# A helical minibinder for a phage head closure protein

The target, a phage head closure protein from Chloroflexota: MKPIAAGDLNEQVTIQTATVTRGTANAEVVTWADVATVWAKVVERGGREPILADRPVMLVSYEVTIRAGVTVTHSDRLTWGDKTLAIDTVTPYRTQGTIVLRCMEVEI

The starting binder, 71 residues long: GPEEDREFVQRSLDEIIAARRAAGTLSMRTALDVLLVRINRHREADPSSNGRRLIALLVELVAAAAREARQ

Predicted complex (target, then binder):
Amino acid sequence: MKPIAAGDLNEQVTIQTATVTRGTANAEVVTWADVATVWAKVVERGGREPILADRPVMLVSYEVTIRAGVTVTHSDRLTWGDKTLAIDTVTPYRTQGTIVLRCMEVEI
Amino acid sequence: GPEEDREFVQRSLDEIIAARRAAGTLSMRTALDVLLVRINRHREADPSSNGRRLIALLVELVAAAAREARQ
């Protein structure tokens, strides 16, 4: 793993957290609130391999690296340009002062 | 395992769609948001669950439901 130089964090991503309330007919309502917009390194990862053995479901995966000091969990999501990224894993690298987020694009 | 993950996502989606139809506010974007929150809670509660599989199932099943709802 290469050390991250400041210039390597050349993208911006916005971290969002979910707030769930109940609306009409007790239906769940989710509001995604922006927590922070941070500089990030964004790298597309993986090929177009099926995740589900019996189906041609293709996910685009991204590795997003940010500086430590921001609270983020797998329950948050990211936006990056016009993309919405679900977070699979959050891995802190304390000696490097970074957090690596393994993400997958979620589109409708 | 894979069958349990699939059943969880499908059941959750069916419940979300039913509740939103009853409320008169069905949209696939909203259903996806709620399903993602439910998946995240499930992942926290059950360490044996597979996060990548659950998210892939979300994408597949919401897309299928969206196609069906447009008809």
């Amino acid at each position: 793993m290469k050390p991250i130089a400041a210039g390597d964090l050349n993208e911006q991503v916005t971290i969002q957290t979910a707030t769930v309330t109940r609306g009409t007919a007790n239906a769940e309502v989710v509001t995604w609130a922006d927590v922070a917009t941070v500089w990030a390194k964004v790298v597309e990862r993986g090929g177009r391999e099926p995740i589900l053995a019996d189906r041609p479901v293709m996910l685009v995966s991204y590795e997003v690296t940010i500086r430590a000091g921001v609270t983020v969990t797998h329950s948050d999501r990211l936006t990056w340009g016009d993309k919405t990224l679900a977070i699979d894993t959050v891995t802190p690298y304390r000696t490097q002062g970074t957090i690596v987020l393994r993400c997958m694009e979620v589109e409708i | 395992g894979p069958e349990e993950d699939r059943e969880f996502v499908q059941r959750s989606l069916d419940e979300i769609i039913a509740a939103r139809r009853a409320a008169g506010t069905l949209s696939m974007r909203t259903a996806l948001d709620v399903l993602l929150v439910r998946i995240n809670r499930h992942r926290e509660a059950d360490p044996s669950s597979n996060g990548r599989r659950l998210i892939a199932l979300l994408v597949e099943l919401v897309a299928a439901a969206a196609r069906e709802a447009r008809q």

The site spans strands and loops. Binder helix 2 crosses target Val20, Val30 and Trp32 and forms salt bridges with target Glu28, Arg77 and Asp88. Helix 3 covers a largely nonpolar patch that includes target Leu52, Leu59, Met104 and Val106, while helix 1 lies at the edge.

All structures and binding changes here are computed predictions, not laboratory measurements. Each mutant is made from, and compared with, the current lead, initially the starting binder. Residues belong to the binder unless marked as the target's.

## 1. Leu36Ile and Arg43Lys

With Leu36Ile and Arg43Lys, predicted binding is greatly reduced. In the lead, Leu36 rests against target Trp32, while Arg43 forms a salt bridge with target Asp88 and hydrogen bonds to the target backbone at Ile87 and Asp88. The mutant cannot be placed reliably. Lysine keeps the charge but may fail to reproduce arginine's hydrogen bonds, although either replacement could be responsible.

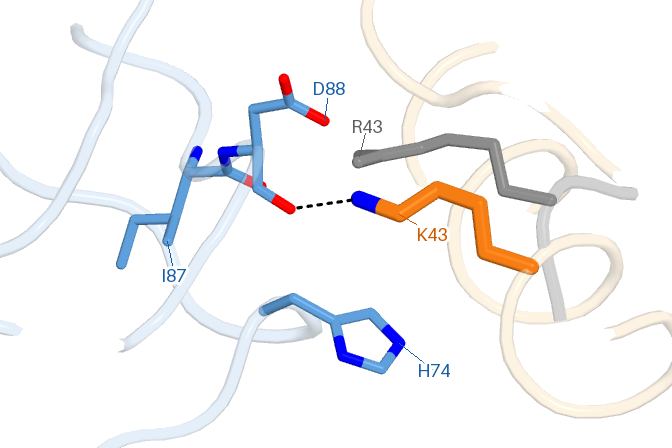
Arg43Lys, with the old side chain gray, the new one orange, and target His74, Ile87 and Asp88 blue. Here and below, any dashes link polar atoms that lie close in one sampled model; a bond that most other predictions lack is treated as absent in the text.

## 2. Asp5Ala and Glu44Arg

The mutant carrying Asp5Ala and Glu44Arg ranks lower. Position 5 has no persistent partner in either form. Position 44 trades contact with target His74 for a hydrogen bond to target Ser75. Meanwhile Asp33 and Asn40 lose hydrogen bonds, which may outweigh a new salt bridge from Arg52 to target Asp88.

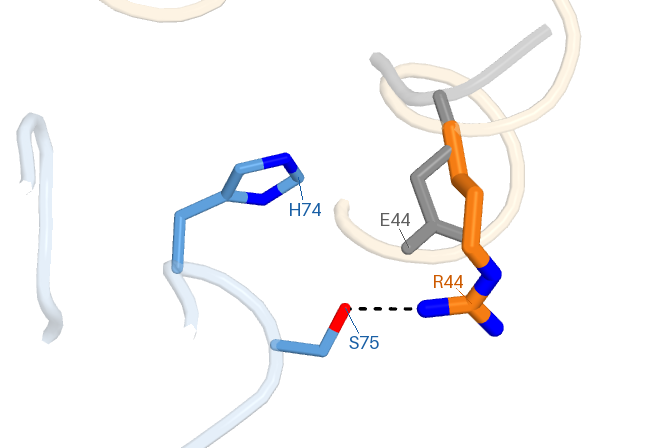
Glu44Arg beside target His74 and Ser75.

## 3. Arg43Leu and Ala56Tyr

Arg43Leu with Ala56Tyr is predicted to be severely damaging. No dependable complex emerges. Leucine cannot make the polar bonds of Arg43, and tyrosine may be too large where Ala56 meets target Ile51 and Leu59.

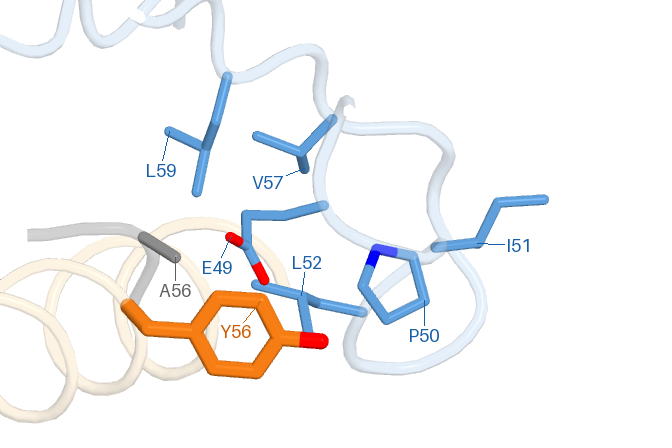
Ala56Tyr among target Ile51, Leu52, Val57 and Leu59.

## 4. Asp33Asn and Arg52Val

The calculation strongly disfavors Asp33Asn with Arg52Val. In the lead, Asp33 pairs with target Arg77 and hydrogen-bonds to target Trp32, while Arg52 lies against target Met104. Neutralizing the aspartate or shortening the arginine could each be costly, but the mutant's placement is too uncertain to tell.

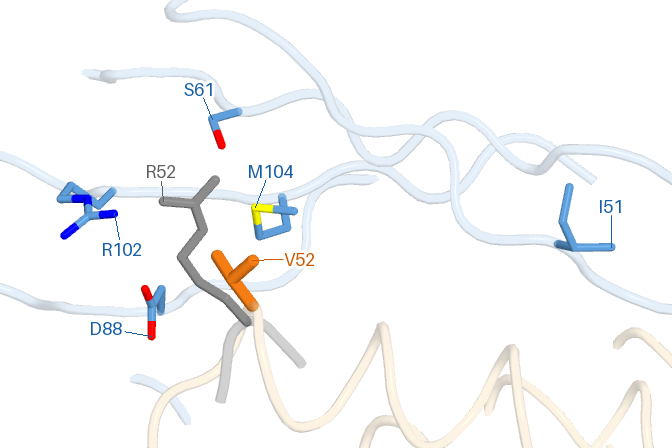
Arg52Val near target Asp88, Arg102 and Met104.

## 5. Val59Ile and Glu60Asn

Val59Ile and Glu60Asn leave predicted binding essentially unchanged, and neither is kept. Ile59 retains contact with target Leu59 but not target Val106. Asn60 gives up the salt bridge to target Arg55; a new one between Arg52 and target Asp88 may compensate.

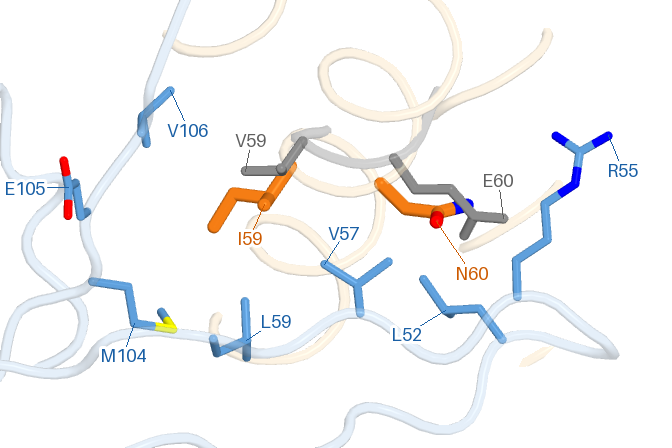
Val59Ile and Glu60Asn with target Leu52, Arg55, Leu59 and Val106.

## 6. Ala23Glu and Arg43Asn

Combining Ala23Glu and Arg43Asn is predicted to be highly deleterious. The binding mode becomes uncertain. Glutamate adds bulk and charge where Ala23 touches target Thr24, and asparagine is neutral and probably too short to bond as Arg43 does around target Asp88.

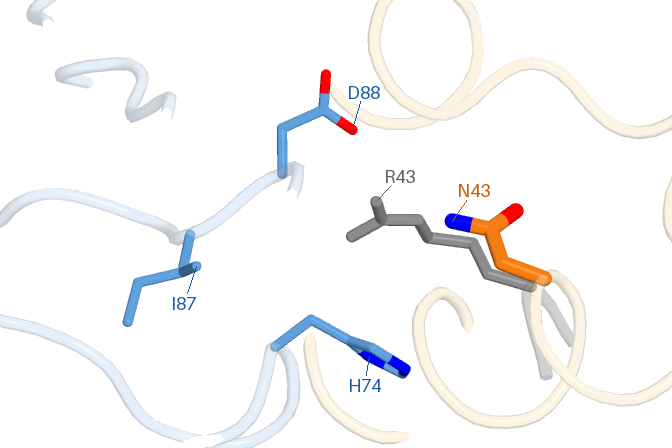
Arg43Asn facing target His74, Ile87 and Asp88.

## 7. Ala22Tyr and Asn40Gln

The mutant with Ala22Tyr and Asn40Gln ranks far lower. In the lead, Ala22 only grazes target Ala25, whereas Asn40 fits against target His74 and hydrogen-bonds to the backbone of target Ser75. A longer amide might spoil that fit, but without a reliable complex the tyrosine cannot be excluded.

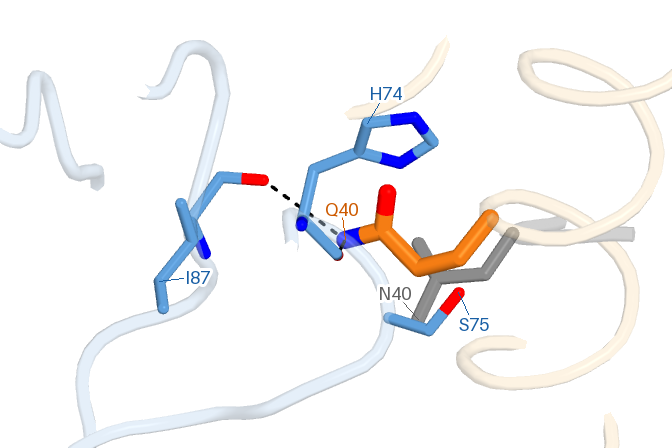
Asn40Gln beside target His74, Ser75 and Ile87.

## 8. Arg41Leu and Val62Gly

Predicted binding is sharply reduced by Arg41Leu with Val62Gly. The mutant has no well-defined position on the target. Leucine cannot replace the salt bridge from Arg41 to target Glu28, while glycine removes the side chain that meets target Ile108 and may loosen helix 3.

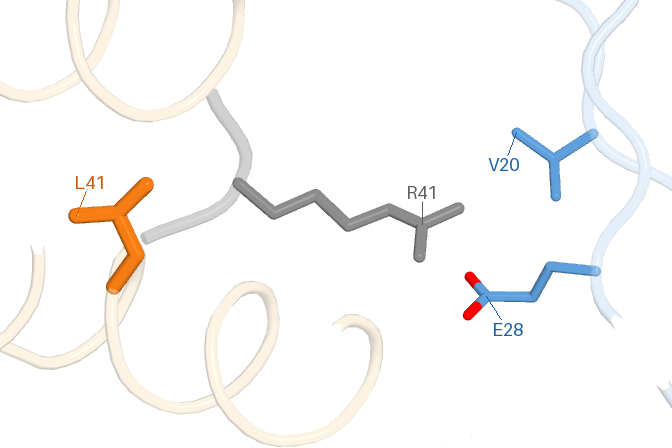
Arg41Leu near target Val20 and Glu28, with the mutant superimposed on the lead's pose.

## 9. Met28Tyr and Arg41Phe

Met28Tyr with Arg41Phe is heavily disfavored by the calculation. Again no trustworthy complex results. Met28 has no regular target contact in the lead, so removal of the charge facing target Glu28 is the simpler explanation, though it is not tested alone.

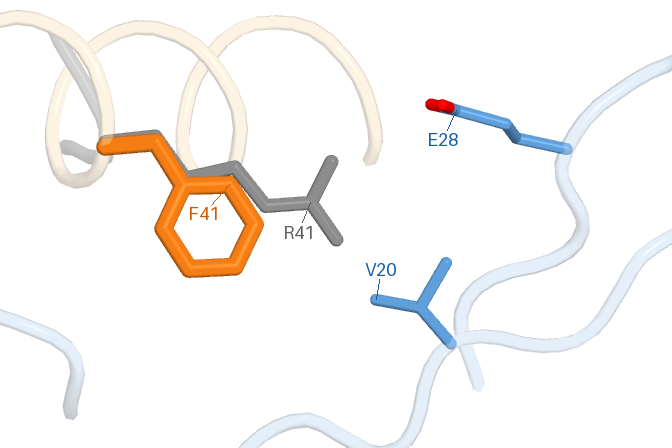
Arg41Phe near target Val20 and Glu28.

## 10. Ala19Tyr and Val59Trp

Together, Ala19Tyr and Val59Trp are predicted to be very damaging. Both put large rings where small side chains meet the target: Ala19 at target Ala27, and Val59 at target Leu59 and Val106. Crowding is plausible, but the mutant's placement is too doubtful to confirm it.

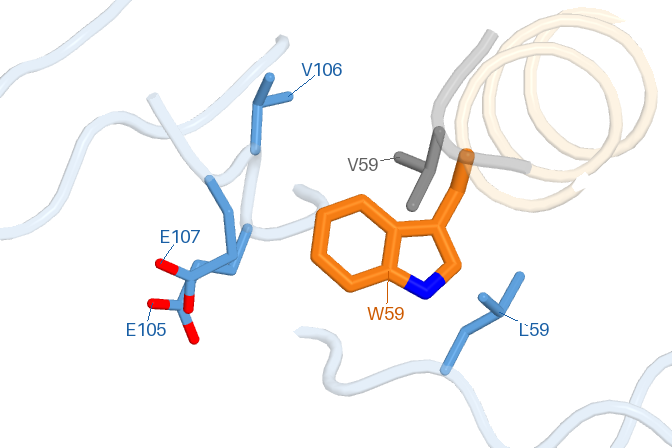
Val59Trp among target Leu59, Glu105, Val106 and Glu107.

## 11. Arg6Gly and Val62Leu

Arg6Gly with Val62Leu is predicted to be neutral, so the starting binder remains the current lead. Glycine removes a positive charge near target Arg55. Leu62 makes less contact with target Ile108 than valine does, while Met28 now reaches that residue. These small effects may cancel.

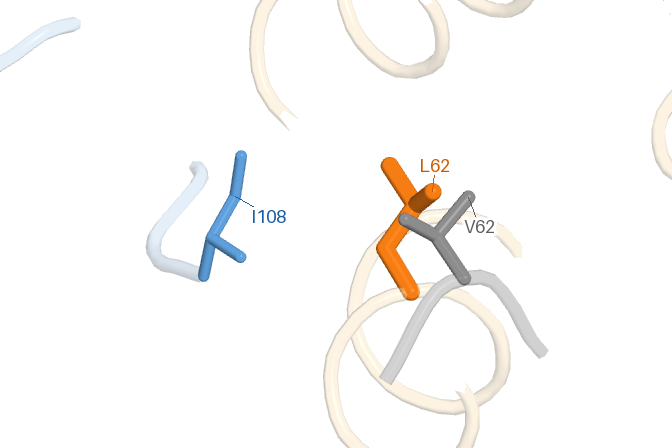
Val62Leu next to target Ile108.

## 12. Thr30Gln and Leu57Tyr

With Thr30Gln and Leu57Tyr, predicted binding is greatly improved, and this mutant becomes the current lead. Thr30 has no lasting contact, but the longer glutamine hydrogen-bonds to the backbone of target Val30, in a strand. Tyr57 lies against target Leu52, as leucine does.

Elsewhere, Asp33, Leu36 and Leu58 gain packing with target Trp32, Ala86 and Val106, respectively, while Asn40 loses its hydrogen bond and helix 3 loses contact with target Leu59. The new hydrogen bond and the broader aromatic surface may both contribute.

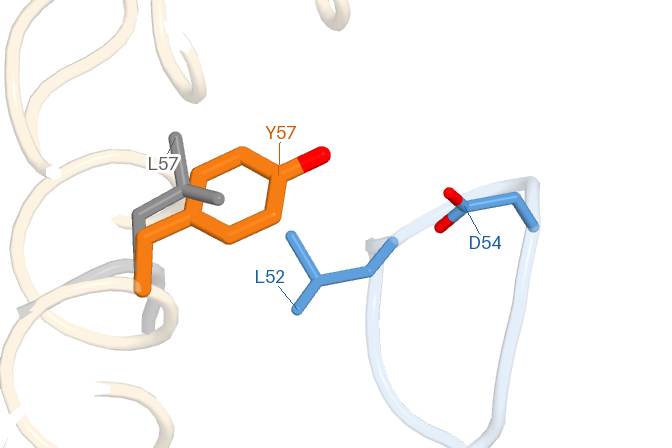
Leu57Tyr beside target Leu52 and Asp54.

## 13. Ala22Ile and Val62Leu

Adding Ala22Ile and Val62Leu gives a mutant that ranks lower. Position 22 still only brushes target Ala25, position 62 loses target Ile108, and Arg29 approaches the like charge of target Arg77. Leucine appears to fit less closely than valine, but it is tolerated in mutant 11, so any cost may depend on the accompanying residues.

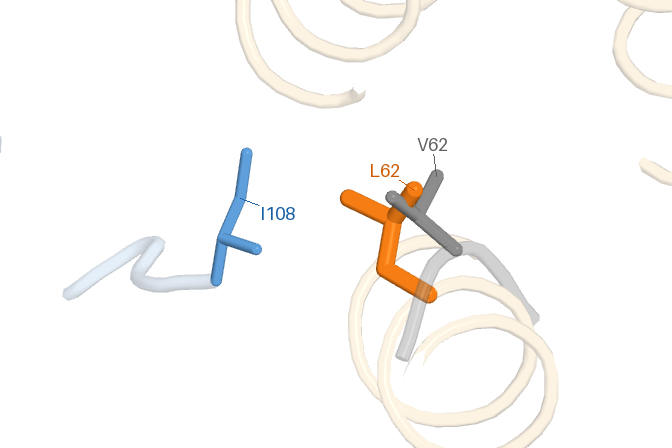
Val62Leu and target Ile108.

## 14. Ala22Val and Leu32Arg

Ala22Val with Leu32Arg is predicted to be advantageous, and both are carried forward. Val22 makes fuller contact with target Ala25. Arg32 preserves leucine's packing against target Val106 and Ile108 and adds a hydrogen bond to the backbone of target Val106. Its hydrocarbon stem and polar tip seem to suit this spot despite nearby target Arg77, though the valine may share the credit.

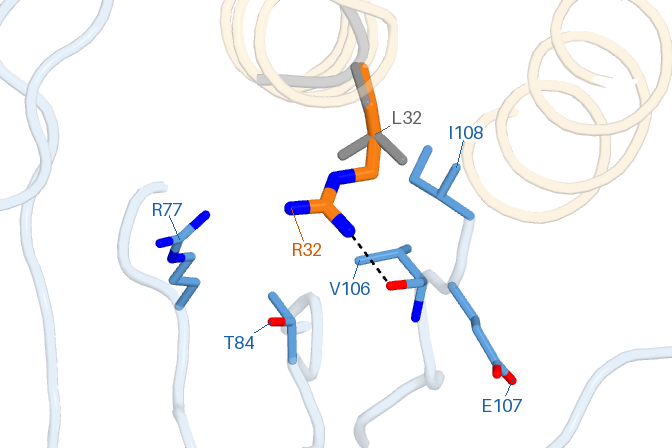
Leu32Arg among target Arg77, Val106 and Ile108.

## 15. Arg6Leu and Ala63Arg

The calculation favors Arg6Leu with Ala63Arg, making this mutant the current lead. Leu6 removes a possible repulsion from target Arg55. Where Ala63 has no consistent partner, arginine reaches the backbone of target Met58 and Glu107 with hydrogen bonds and lies along target Ile108. Those contacts are a likely, but not isolated, source of the gain.

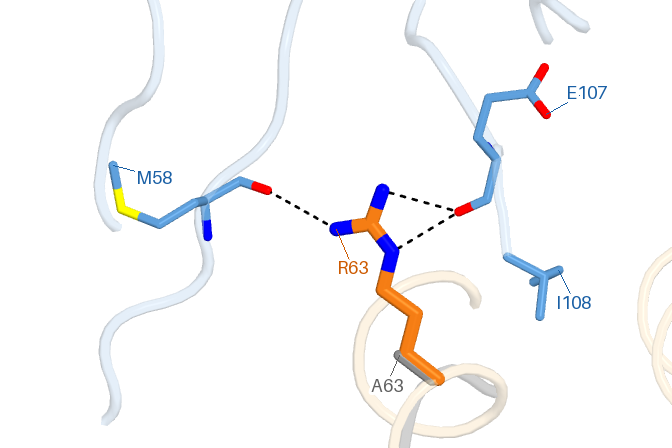
Ala63Arg with target Met58, Glu107 and Ile108.

## 16. Glu44Arg and Arg52Pro

Glu44Arg and Arg52Pro reduce predicted binding and are not kept. Position 44 hydrogen-bonds to target Ser75 in both lead and mutant. Arg52 by now has a salt bridge to target Glu49 and a backbone hydrogen bond to target Asp88; proline, lacking both charge and an amide hydrogen, makes neither. Arg41 also loses its bridge to target Glu28. Since Glu44Arg appears in mutant 2 as well, proline may not be solely responsible.

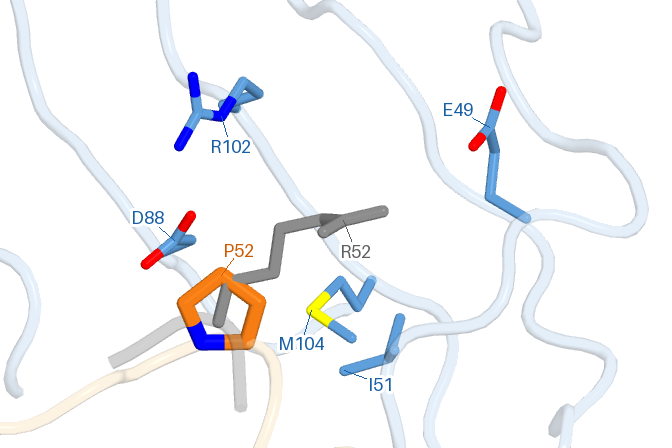
Arg52Pro near target Glu49, Asp88 and Met104.

## 17. Arg32Phe and Ala56Leu

The mutant bearing Arg32Phe and Ala56Leu ranks much lower. Phe32 still touches target Ile108 but loses both packing and hydrogen bonding with target Val106, from which Val59 also parts. Leu56 meets target Leu59 and Met104 more fully than alanine does, yet its bulk may displace neighboring contacts.

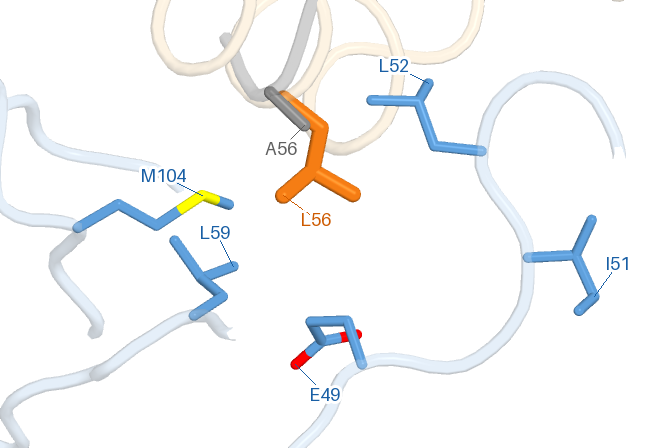
Ala56Leu among target Ile51, Leu59 and Met104.

## The final design and what the target wants

Mutant 15 is the best of the series: GPEEDLEFVQRSLDEIIAARRVAGTLSMRQARDVLLVRINRHREADPSSNGRRLIAYLVELVRAAAREARQ

It carries Arg6Leu, Ala22Val, Thr30Gln, Leu32Arg, Leu57Tyr and Ala63Arg, ranks far higher than the starting binder, and has a confidently predicted interface.

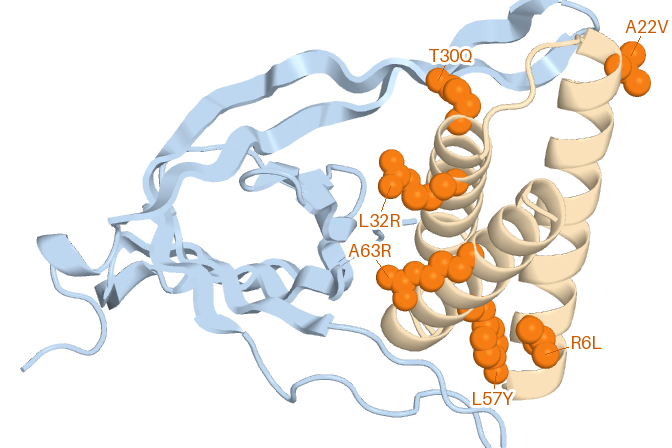
The final complex, with the target pale blue, the binder pale orange, and side chains that differ from the start as orange spheres.

Because replacements come in pairs, preferences at single positions are inferences. On helix 2, the predictions favor complementary charges: Asp33 for target Arg77, Arg38 and Arg41 for target Glu28, and Arg43 for target Asp88. They also favor long hydrogen-bond donors that reach the target's backbone, as Gln30, Arg32 and Arg63 do.

The favored nonpolar surface uses moderately sized side chains: Leu36 and Val37 against target Trp32 and Val30, and Ile55, Val59 and Val62 along target Met104, Val106 and Ile108. An aromatic ring fits at position 57, against target Leu52.

The calculations argue against replacing Asp33, Asn40, Arg41, Arg43 or Arg52, and against arginine at 44, phenylalanine at 32, bulky residues at 56, tryptophan at 59 and glycine at 62.